Biochemist: How does a binder grip a surface where exposed leucine, methionine and aromatic rings sit among glutamates and arginines? That is the problem posed by a DUF3221 domain-containing protein from Paenibacillus.

The target: MSKIMMWLFVLLAWIAGPPSPDRAAEERWDVKEGYVVAKEDGRVLAVRDKVPDRHTPLNRILEEAMPNAIWLTVSPADYHAVEIRDHIGISIPNGAINQSYPAQAAADVKKLNSP

The starting nanobody: QVQLQESGGGLVQPGGSLRLSCAASGFTFSDYWMYWVRQAPEKGLEWVSTIFDSGSKAYYKDSVKGRFTVSRDNAKNTLYLQMNSLKPEDAAQYYCAKPPSPIPFGVNLGGGGFYRGQGTQVTVSS

Backbone model:
């Protein structure tokens, strides 16, 4: 379990809810990079943090990733260029994200170097 | 045949409360994440809340967080939305929505595959 520094931004930690003032500085996911956990019909599902156990079921991945999961609608070229478990770069035009869980956006994606 | 029936809407003053219900049938309710969405006169469908299949966790649109609570009773095939501290901006037709598959997809809420009921109207006026 990573330690929050001096207690900044606590509420990223484990429970959804409005952050206290001391936790307001916790890093939110900027959705510029992520890890592919599913693909479906021109869409790529990404989460912020790498999922170390490749056998983790998708519903558990999404429960643990909350709120940091997003469906990305991508071009056919981008769709075929990325695979499940890839580290990807993400570009969302105008930052236009539909808030839901998982979130939704149109995006361009590209595979980044594997770890 | 999938059926969703929302109820519990009404007219309340700002700061008031309402409890919405959604009766579900025609599918294995406990296998699906469920959603509340709403449609205001000047807007398209808007996501309000997602609740996991077991009811163990839920996630909310920022503007309703802390005021709304989604819950479910899988033994009764019923989804609930408790709405407190209602504001004029919350006025809308509210729908419960079933995704097209048990895997939670953030699919287009107005697109094919999502089921919703007739909705129930929430009106907030002073």
């Amino acid at each position: 379990m990573s330690k929050i520094m001096m207690w900044l931004f606590v509420l990223l930690a484990w429970i959804a809810g409005p952050p206290s003032p001391d936790r307001a500085a916790e890093e939110r996911w900027d959705v510029k990079e992520g890890y592919v956990v599913a693909k479906e019909d021109g869409r790529v599902l990404a989460v912020r943090d790498k999922v170390p156990d490749r056998h983790t079921p998708l519903n558990r991945i999404l429960e643990e990733a909350m709120p940091n999961a997003i469906w990305l609608t991508v071009s056919p070229a981008d769709y075929h260029a990325v695979e499940i478990r890839d580290h990807i770069g993400i570009s969302i035009p105008n930052g236009a994200i539909n808030q839901s869980y998982p979130a939704q956006a149109a995006a361009d994606v590209k595979k980044l170097n594997s770890p | 045949q999938v059926q969703l029936q929302e109820s519990g809407g009404g007219l309340v003053q700002p700061g008031g409360s309402l409890r919405l219900s959604c009766a579900a049938s025609g599918f294995t309710f406990s296998d699906y994440w469920m959603y509340w969405v709403r449609q205001a006169p000047e807007k398209g469908l808007e996501w309000v809340s997602t609740i996991f299949d077991s009811g163990s966790k839920a996630y909310y649109k920022d503007s309703v967080k802390g005021r709304f609570t989604v819950s479910r009773d899988n033994a009764k095939n019923t989804l609930y939305l408790q709405m407190n501290s209602l504001k004029p901006e919350d006025a809308a037709q509210y729908y419960c929505a079933k995704p097209p598959s048990p895997i939670p997809f953030g699919v287009n809420l107005g697109g094919g595959g999502f089921y919703r009921g007739q909705g129930t109207q929430v009106t907030v006026s002073s």

Structural biologist: It must cover greasy groups while satisfying their polar neighbours. Every structure and binding outcome here is computed rather than measured. All changes are in the nanobody, and numbering is sequential along each chain, not by an antibody scheme.

Biochemist: With aspartate in place of Phe52 and tryptophan in place of Pro104, is the variant expected to bind less well than the incumbent, our best design so far?

Structural biologist: Yes, the predicted binding is weaker. Phe52 in CDR2 rests against target Glu63, Met66 and Tyr101, and Pro104 in CDR3 against target Leu62. The variant has no reliable placement, so the cause is unclear.

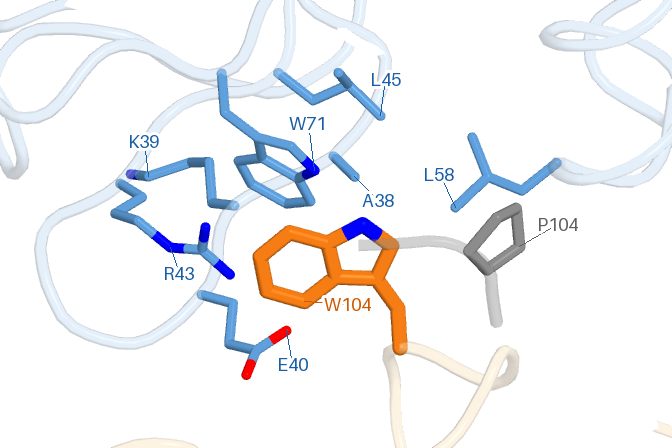
Tryptophan in place of Pro104, overlaid on the earlier pose near target Leu58 and Trp71, with the old side chain gray, the new orange and target residues blue. These views use one predicted model apiece and draw its polar contacts as dashes; a bond that most other predictions lack is treated as absent in the text.

Biochemist: Would tryptophan in place of Phe105 and methionine in place of Gly106 make a stronger or weaker candidate?

Structural biologist: Neither; it is predicted to be equivalent. Phe105 lies against target Glu40 and Trp71, whereas tryptophan only grazes the latter. Methionine trades glycine's backbone hydrogen bond to target Arg43 for packing against Arg43, Trp71 and Gln104, perhaps compensating.

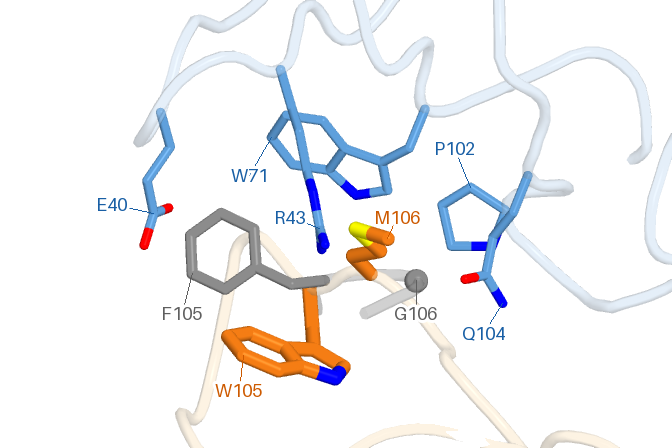
Tryptophan in place of Phe105 and methionine in place of Gly106, near target Arg43 and Trp71.

Biochemist: Should asparagine in place of Asp53 and isoleucine in place of Lys57 go into affinity maturation?

Structural biologist: No; they are predicted to undermine binding. Asp53 sits near the like-charged target Glu63, and Lys57 brushes target Glu63 and Met66. Removing repulsion sounds helpful, but the variant has no dependable pose to explain the loss.

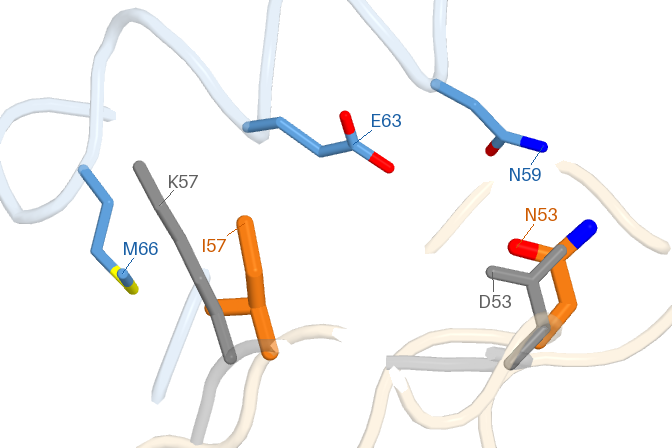
Asparagine in place of Asp53 and isoleucine in place of Lys57, near target Glu63 and Met66.

Biochemist: How does phenylalanine in place of Trp33, with leucine in place of Phe105, fare?

Structural biologist: About equally, by prediction. Position 33 in CDR1 moves from target Leu62 and Tyr101 to Asn59. Leucine keeps Phe105's partners and adds backbone hydrogen bonds to target Arg43 and Trp71, so an aromatic ring seems dispensable there.

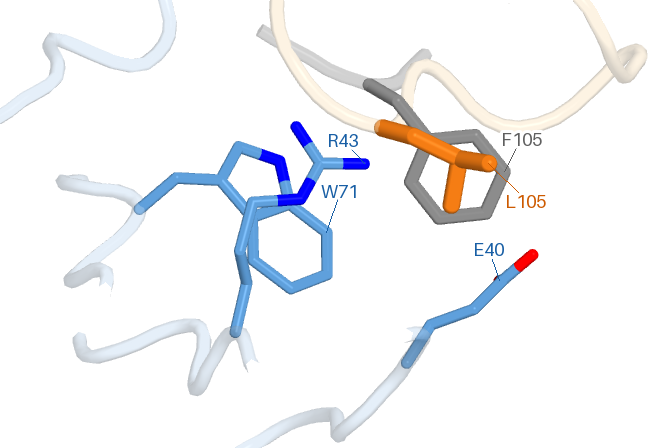
Leucine in place of Phe105, near target Glu40, Arg43 and Trp71.

Biochemist: Is it predicted to be a worse binder with tyrosine in place of Trp33 and serine in place of Gly106?

Structural biologist: No, modelled binding is about the same. Tyrosine exchanges tryptophan's packing for a hydrogen bond to the target's Asn59 backbone. Serine loses the bond to target Arg43, while binder Ser56 gains one to target Glu63. The starting design remains the incumbent.

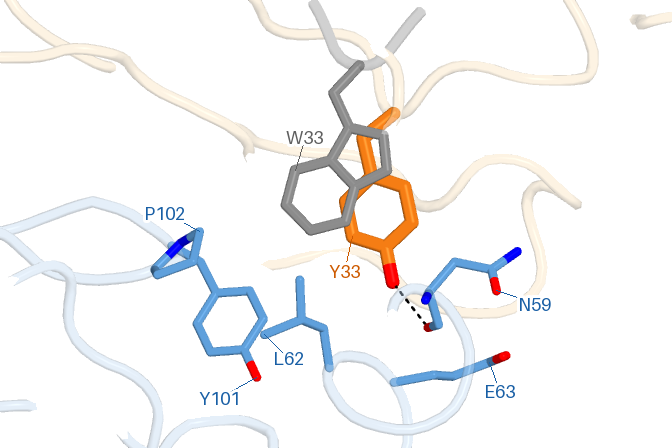
Tyrosine in place of Trp33, near target Asn59, Leu62 and Tyr101.

Biochemist: Before I order asparagine in place of Phe52 and threonine in place of Ile103, do they hurt predicted binding?

Structural biologist: No, they are expected to help, and both carry forward. Asparagine replaces the ring's packing with a hydrogen bond to target Glu63, while threonine keeps isoleucine's contact with target Leu58. An amide plausibly suits that carboxylate, though neither change is isolated.

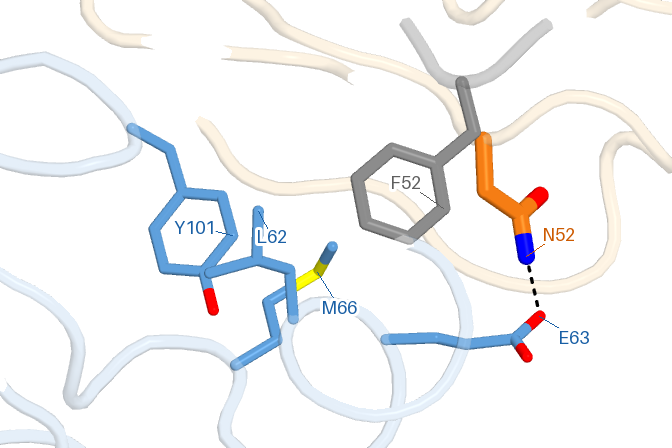
Asparagine in place of Phe52, near target Glu63, Met66 and Tyr101.

Biochemist: With proline in place of Asn52 and aspartate in place of Ser54, is the variant expected to bind less well?

Structural biologist: Yes, predicted binding is far weaker, with no trustworthy pose. Proline cannot donate asparagine's hydrogen bond to target Glu63. Ser54 has no steady contact, but added negative charge near an acidic helix may also cost something.

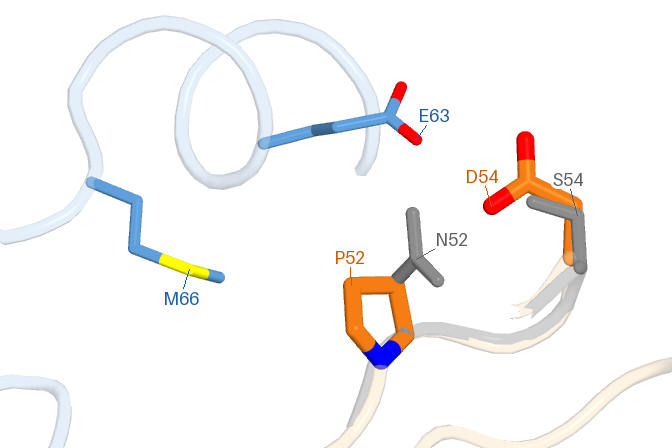
Proline in place of Asn52 and aspartate in place of Ser54, overlaid on the earlier pose near target Glu63 and Met66.

Biochemist: Stronger or weaker with phenylalanine in place of Trp33 and lysine in place of Asp53?

Structural biologist: Weaker, the prediction suggests. In this incumbent, Asp53 forms a salt bridge with target Arg60, which lysine gives up to lie against target Glu63. Phenylalanine retains Trp33's contacts with target Glu63, Met66 and Tyr101 but loses Leu62, and the binder shifts.

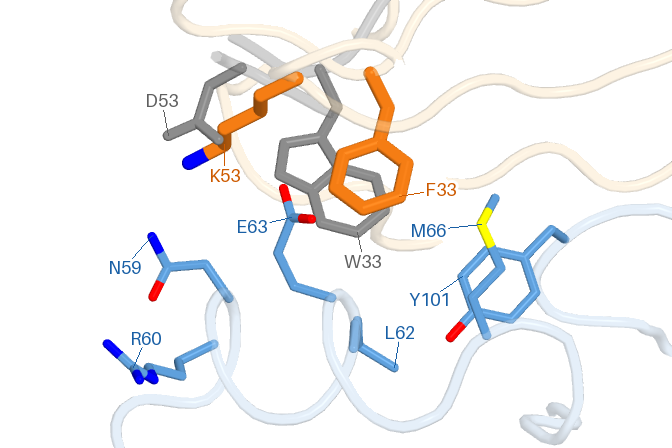
Phenylalanine in place of Trp33 and lysine in place of Asp53, near target Arg60, Leu62 and Glu63.

Biochemist: Should aspartate in place of Trp33 and tyrosine in place of Ser56 enter maturation?

Structural biologist: No; predicted binding falls sharply, and no convincing pose emerges. Ser56 only skims target Glu63, whereas Trp33 covers a largely greasy patch. Putting a carboxylate there is probably costly, though tyrosine's bulk could contribute.

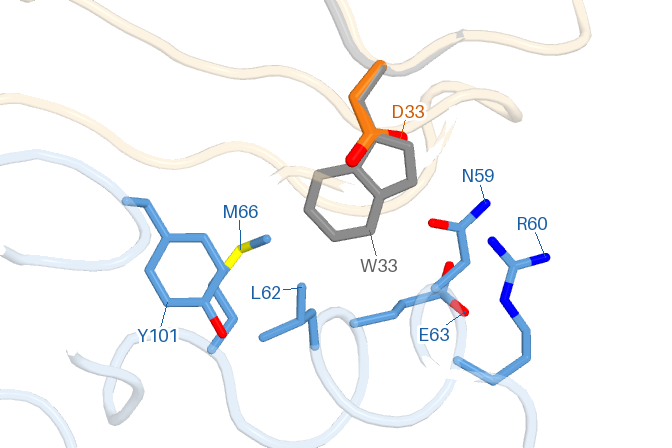
Aspartate in place of Trp33, overlaid on the earlier pose near target Leu62, Glu63, Met66 and Tyr101.

Biochemist: How does the variant with phenylalanine in place of Asn52 and glycine in place of Asn108 fare?

Structural biologist: Worse, as computed. The ring regains its packing but forfeits the hydrogen bond to target Glu63, which also loses contact with binder Trp33. Glycine drops a faint contact with target Gln104 and might loosen CDR3.

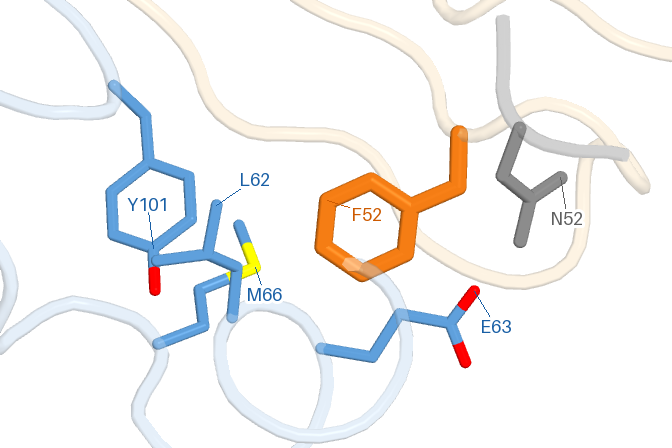
Phenylalanine in place of Asn52, near target Glu63, Met66 and Tyr101.

Biochemist: Is modelled binding worse with tyrosine in place of Phe105 and glutamate in place of Val107?

Structural biologist: Yes, it is predicted to be far worse. The binder shifts, and position 105 loses its packing against target Leu58 and Trp71. Position 107 drifts from the edge of target Ser100 and Gln104 toward Lys39 and Glu40. The added polarity may be hard to accommodate.

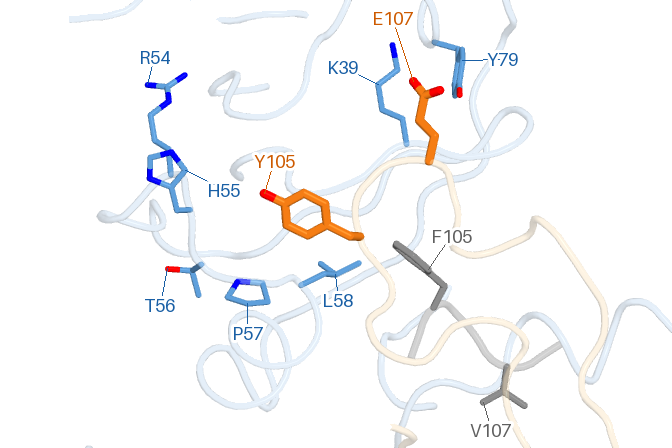
Tyrosine in place of Phe105 and glutamate in place of Val107, near target Lys39, Arg54 and Leu58, with the old binder overlaid on the new pose.

Biochemist: Before I order phenylalanine in place of Asn52 and proline in place of Phe105, does predicted binding suffer?

Structural biologist: Yes, it is expected to. The hydrogen bond from position 52 to target Glu63 goes, and proline merely grazes target Trp71. Binder Asp53 also loses its salt bridge, and binder Lys57 its bond to the target's Glu63 backbone.

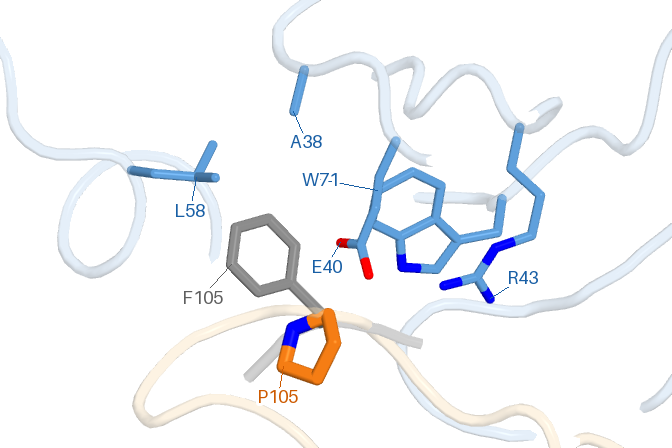
Proline in place of Phe105, near target Leu58 and Trp71.

Biochemist: With proline in place of Phe105 and isoleucine in place of Val107, is the variant expected to bind less well?

Structural biologist: No, it is predicted to bind better, and both changes join the incumbent. Proline settles against target Leu62, with a backbone hydrogen bond to target Trp71. Isoleucine's backbone bonds to target Gln104, which valine only brushes. Binder Thr50 and Thr103 gain bonds to target Tyr101 and Asn59, respectively. Proline's value apparently depends on the accompanying change.

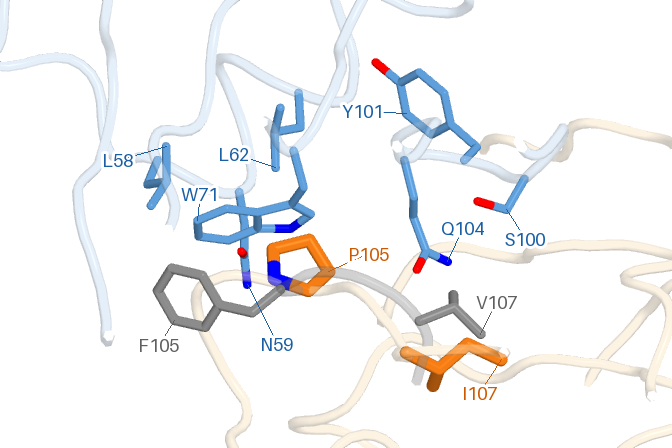
Proline in place of Phe105 and isoleucine in place of Val107, near target Leu62, Trp71 and Gln104.

Biochemist: Would histidine in place of Tyr35 and phenylalanine in place of Asn52 be stronger or weaker?

Structural biologist: Neither; predicted binding is comparable, and the incumbent stays. Histidine loses tyrosine's hydrogen bond to the target's Tyr101 backbone. Phenylalanine lies against target Glu63 and Met66 without asparagine's bond. New CDR3 packing against target Leu58 and Asn59 may compensate.

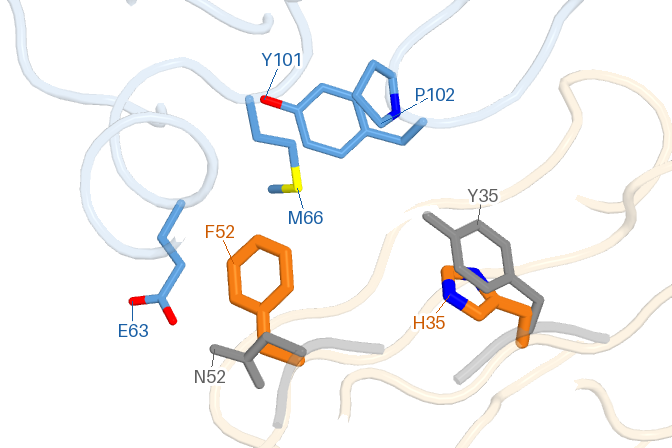
Histidine in place of Tyr35 and phenylalanine in place of Asn52, near target Glu63 and Tyr101.

Biochemist: Should maturation include asparagine in place of Tyr35, proline in place of Tyr59 and asparagine in place of Pro104?

Structural biologist: Yes; together they boost predicted binding and carry forward. Asn104 keeps target Leu58, leaves Trp71 and hydrogen-bonds to Glu40, again pairing amide with carboxylate. Pro59 retains target Met66 and Tyr101 but not Pro67, while Asn35 has no steady contact. Binder Lys57 and Thr103 gain bonds to the target's backbone as other bonds disappear, so no single change earns the credit.

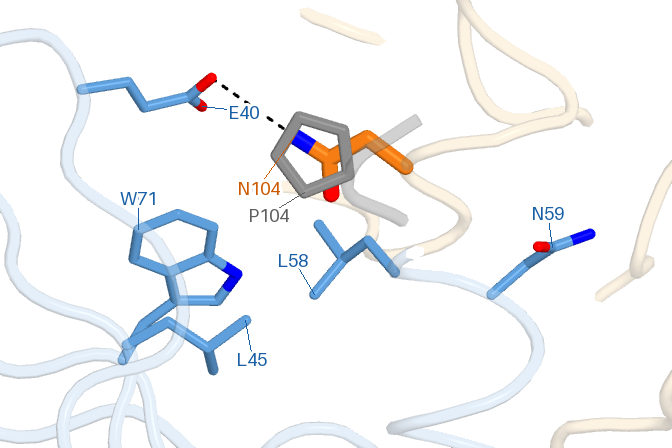
Asparagine in place of Pro104, near target Glu40, Leu58 and Trp71.

Biochemist: How do tyrosine in place of Asp53, arginine in place of Gly106 and lysine in place of Leu109 fare?

Structural biologist: Far worse, by prediction. Gly106 and Leu109 touch the target only lightly; arginine now meets target Glu40, and lysine forms salt bridges with target Glu40 and Asp41. But the binder shifts, losing Asp53's salt bridge and the hydrogen bonds from Thr103 and Asn104. The new charge pairs apparently cannot repay that.

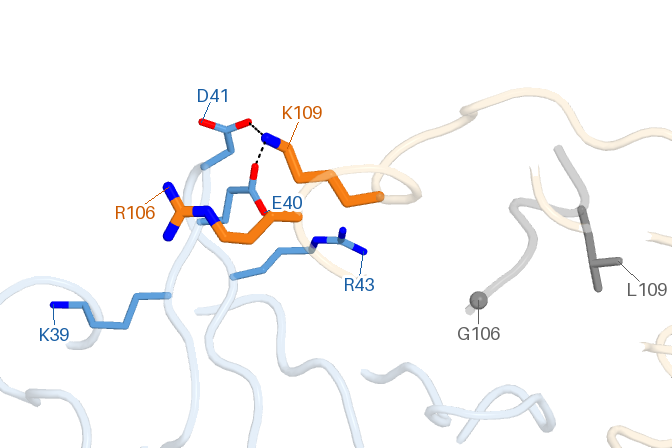
Arginine in place of Gly106 and lysine in place of Leu109, near target Glu40 and Asp41, with the old binder overlaid on the new pose.

Biochemist: Is it predicted to be a worse binder with asparagine in place of Ile107 and lysine in place of Leu109?

Structural biologist: Yes, modelled binding is much worse. Neither new residue holds a contact, the binder moves, and the bonds to target Gln104 and Glu40 vanish. The hydrophobic originals may support the loop's shape.

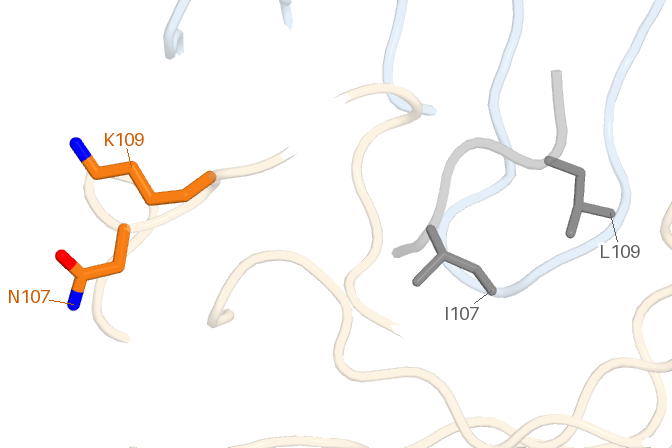
Asparagine in place of Ile107 and lysine in place of Leu109, with the old binder overlaid on the new pose and no target residue close enough to draw.

Biochemist: Which design comes out best overall?

Structural biologist: The one carrying Asn35, Asn52, Pro59, Thr103, Asn104, Pro105 and Ile107. It is predicted to bind far better than the start, with a confidently modelled interface.

Its sequence: QVQLQESGGGLVQPGGSLRLSCAASGFTFSDYWMNWVRQAPEKGLEWVSTINDSGSKAPYKDSVKGRFTVSRDNAKNTLYLQMNSLKPEDAAQYYCAKPPSPTNPGINLGGGGFYRGQGTQVTVSS

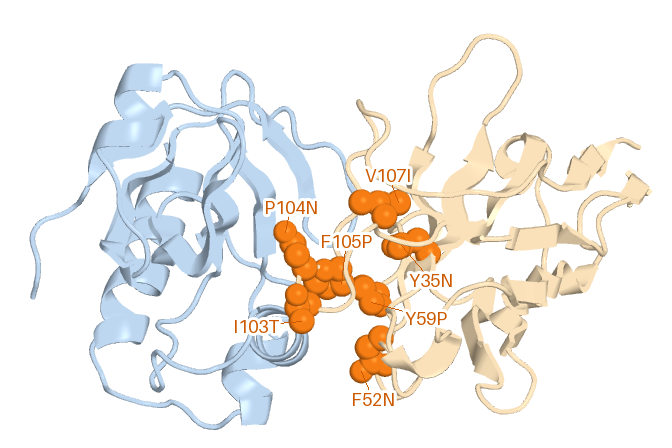
The whole final complex, with the target pale blue, the binder pale orange and side chains that differ from the start as orange spheres.

Biochemist: So what does this target want from a binder?

Structural biologist: The predictions favor a broad aromatic at binder position 33, covering the target's helix around Leu62 and Met66, along with Tyr101. Binder Trp47, Pro59 and Asp62 hold the target loop from Gln99 to Tyr101. Small amides at binder positions 52 and 104 suit target Glu63 and Glu40, although phenylalanine at 52 is tolerated in one setting. Binder Asp53 pairs with target Arg60, and binder Lys57 bonds to the helix backbone.

In CDR3, they favor backbone hydrogen bonds from Thr103 and Ile107, compact packing at 105, and hydrophobic side chains at 107 and 109. They disfavor variants that put aspartate at 33, 52 or 54, put proline at 52, replace Asp53, or make 107 or 109 polar or charged. Since every variant combines changes, each preference remains an inference.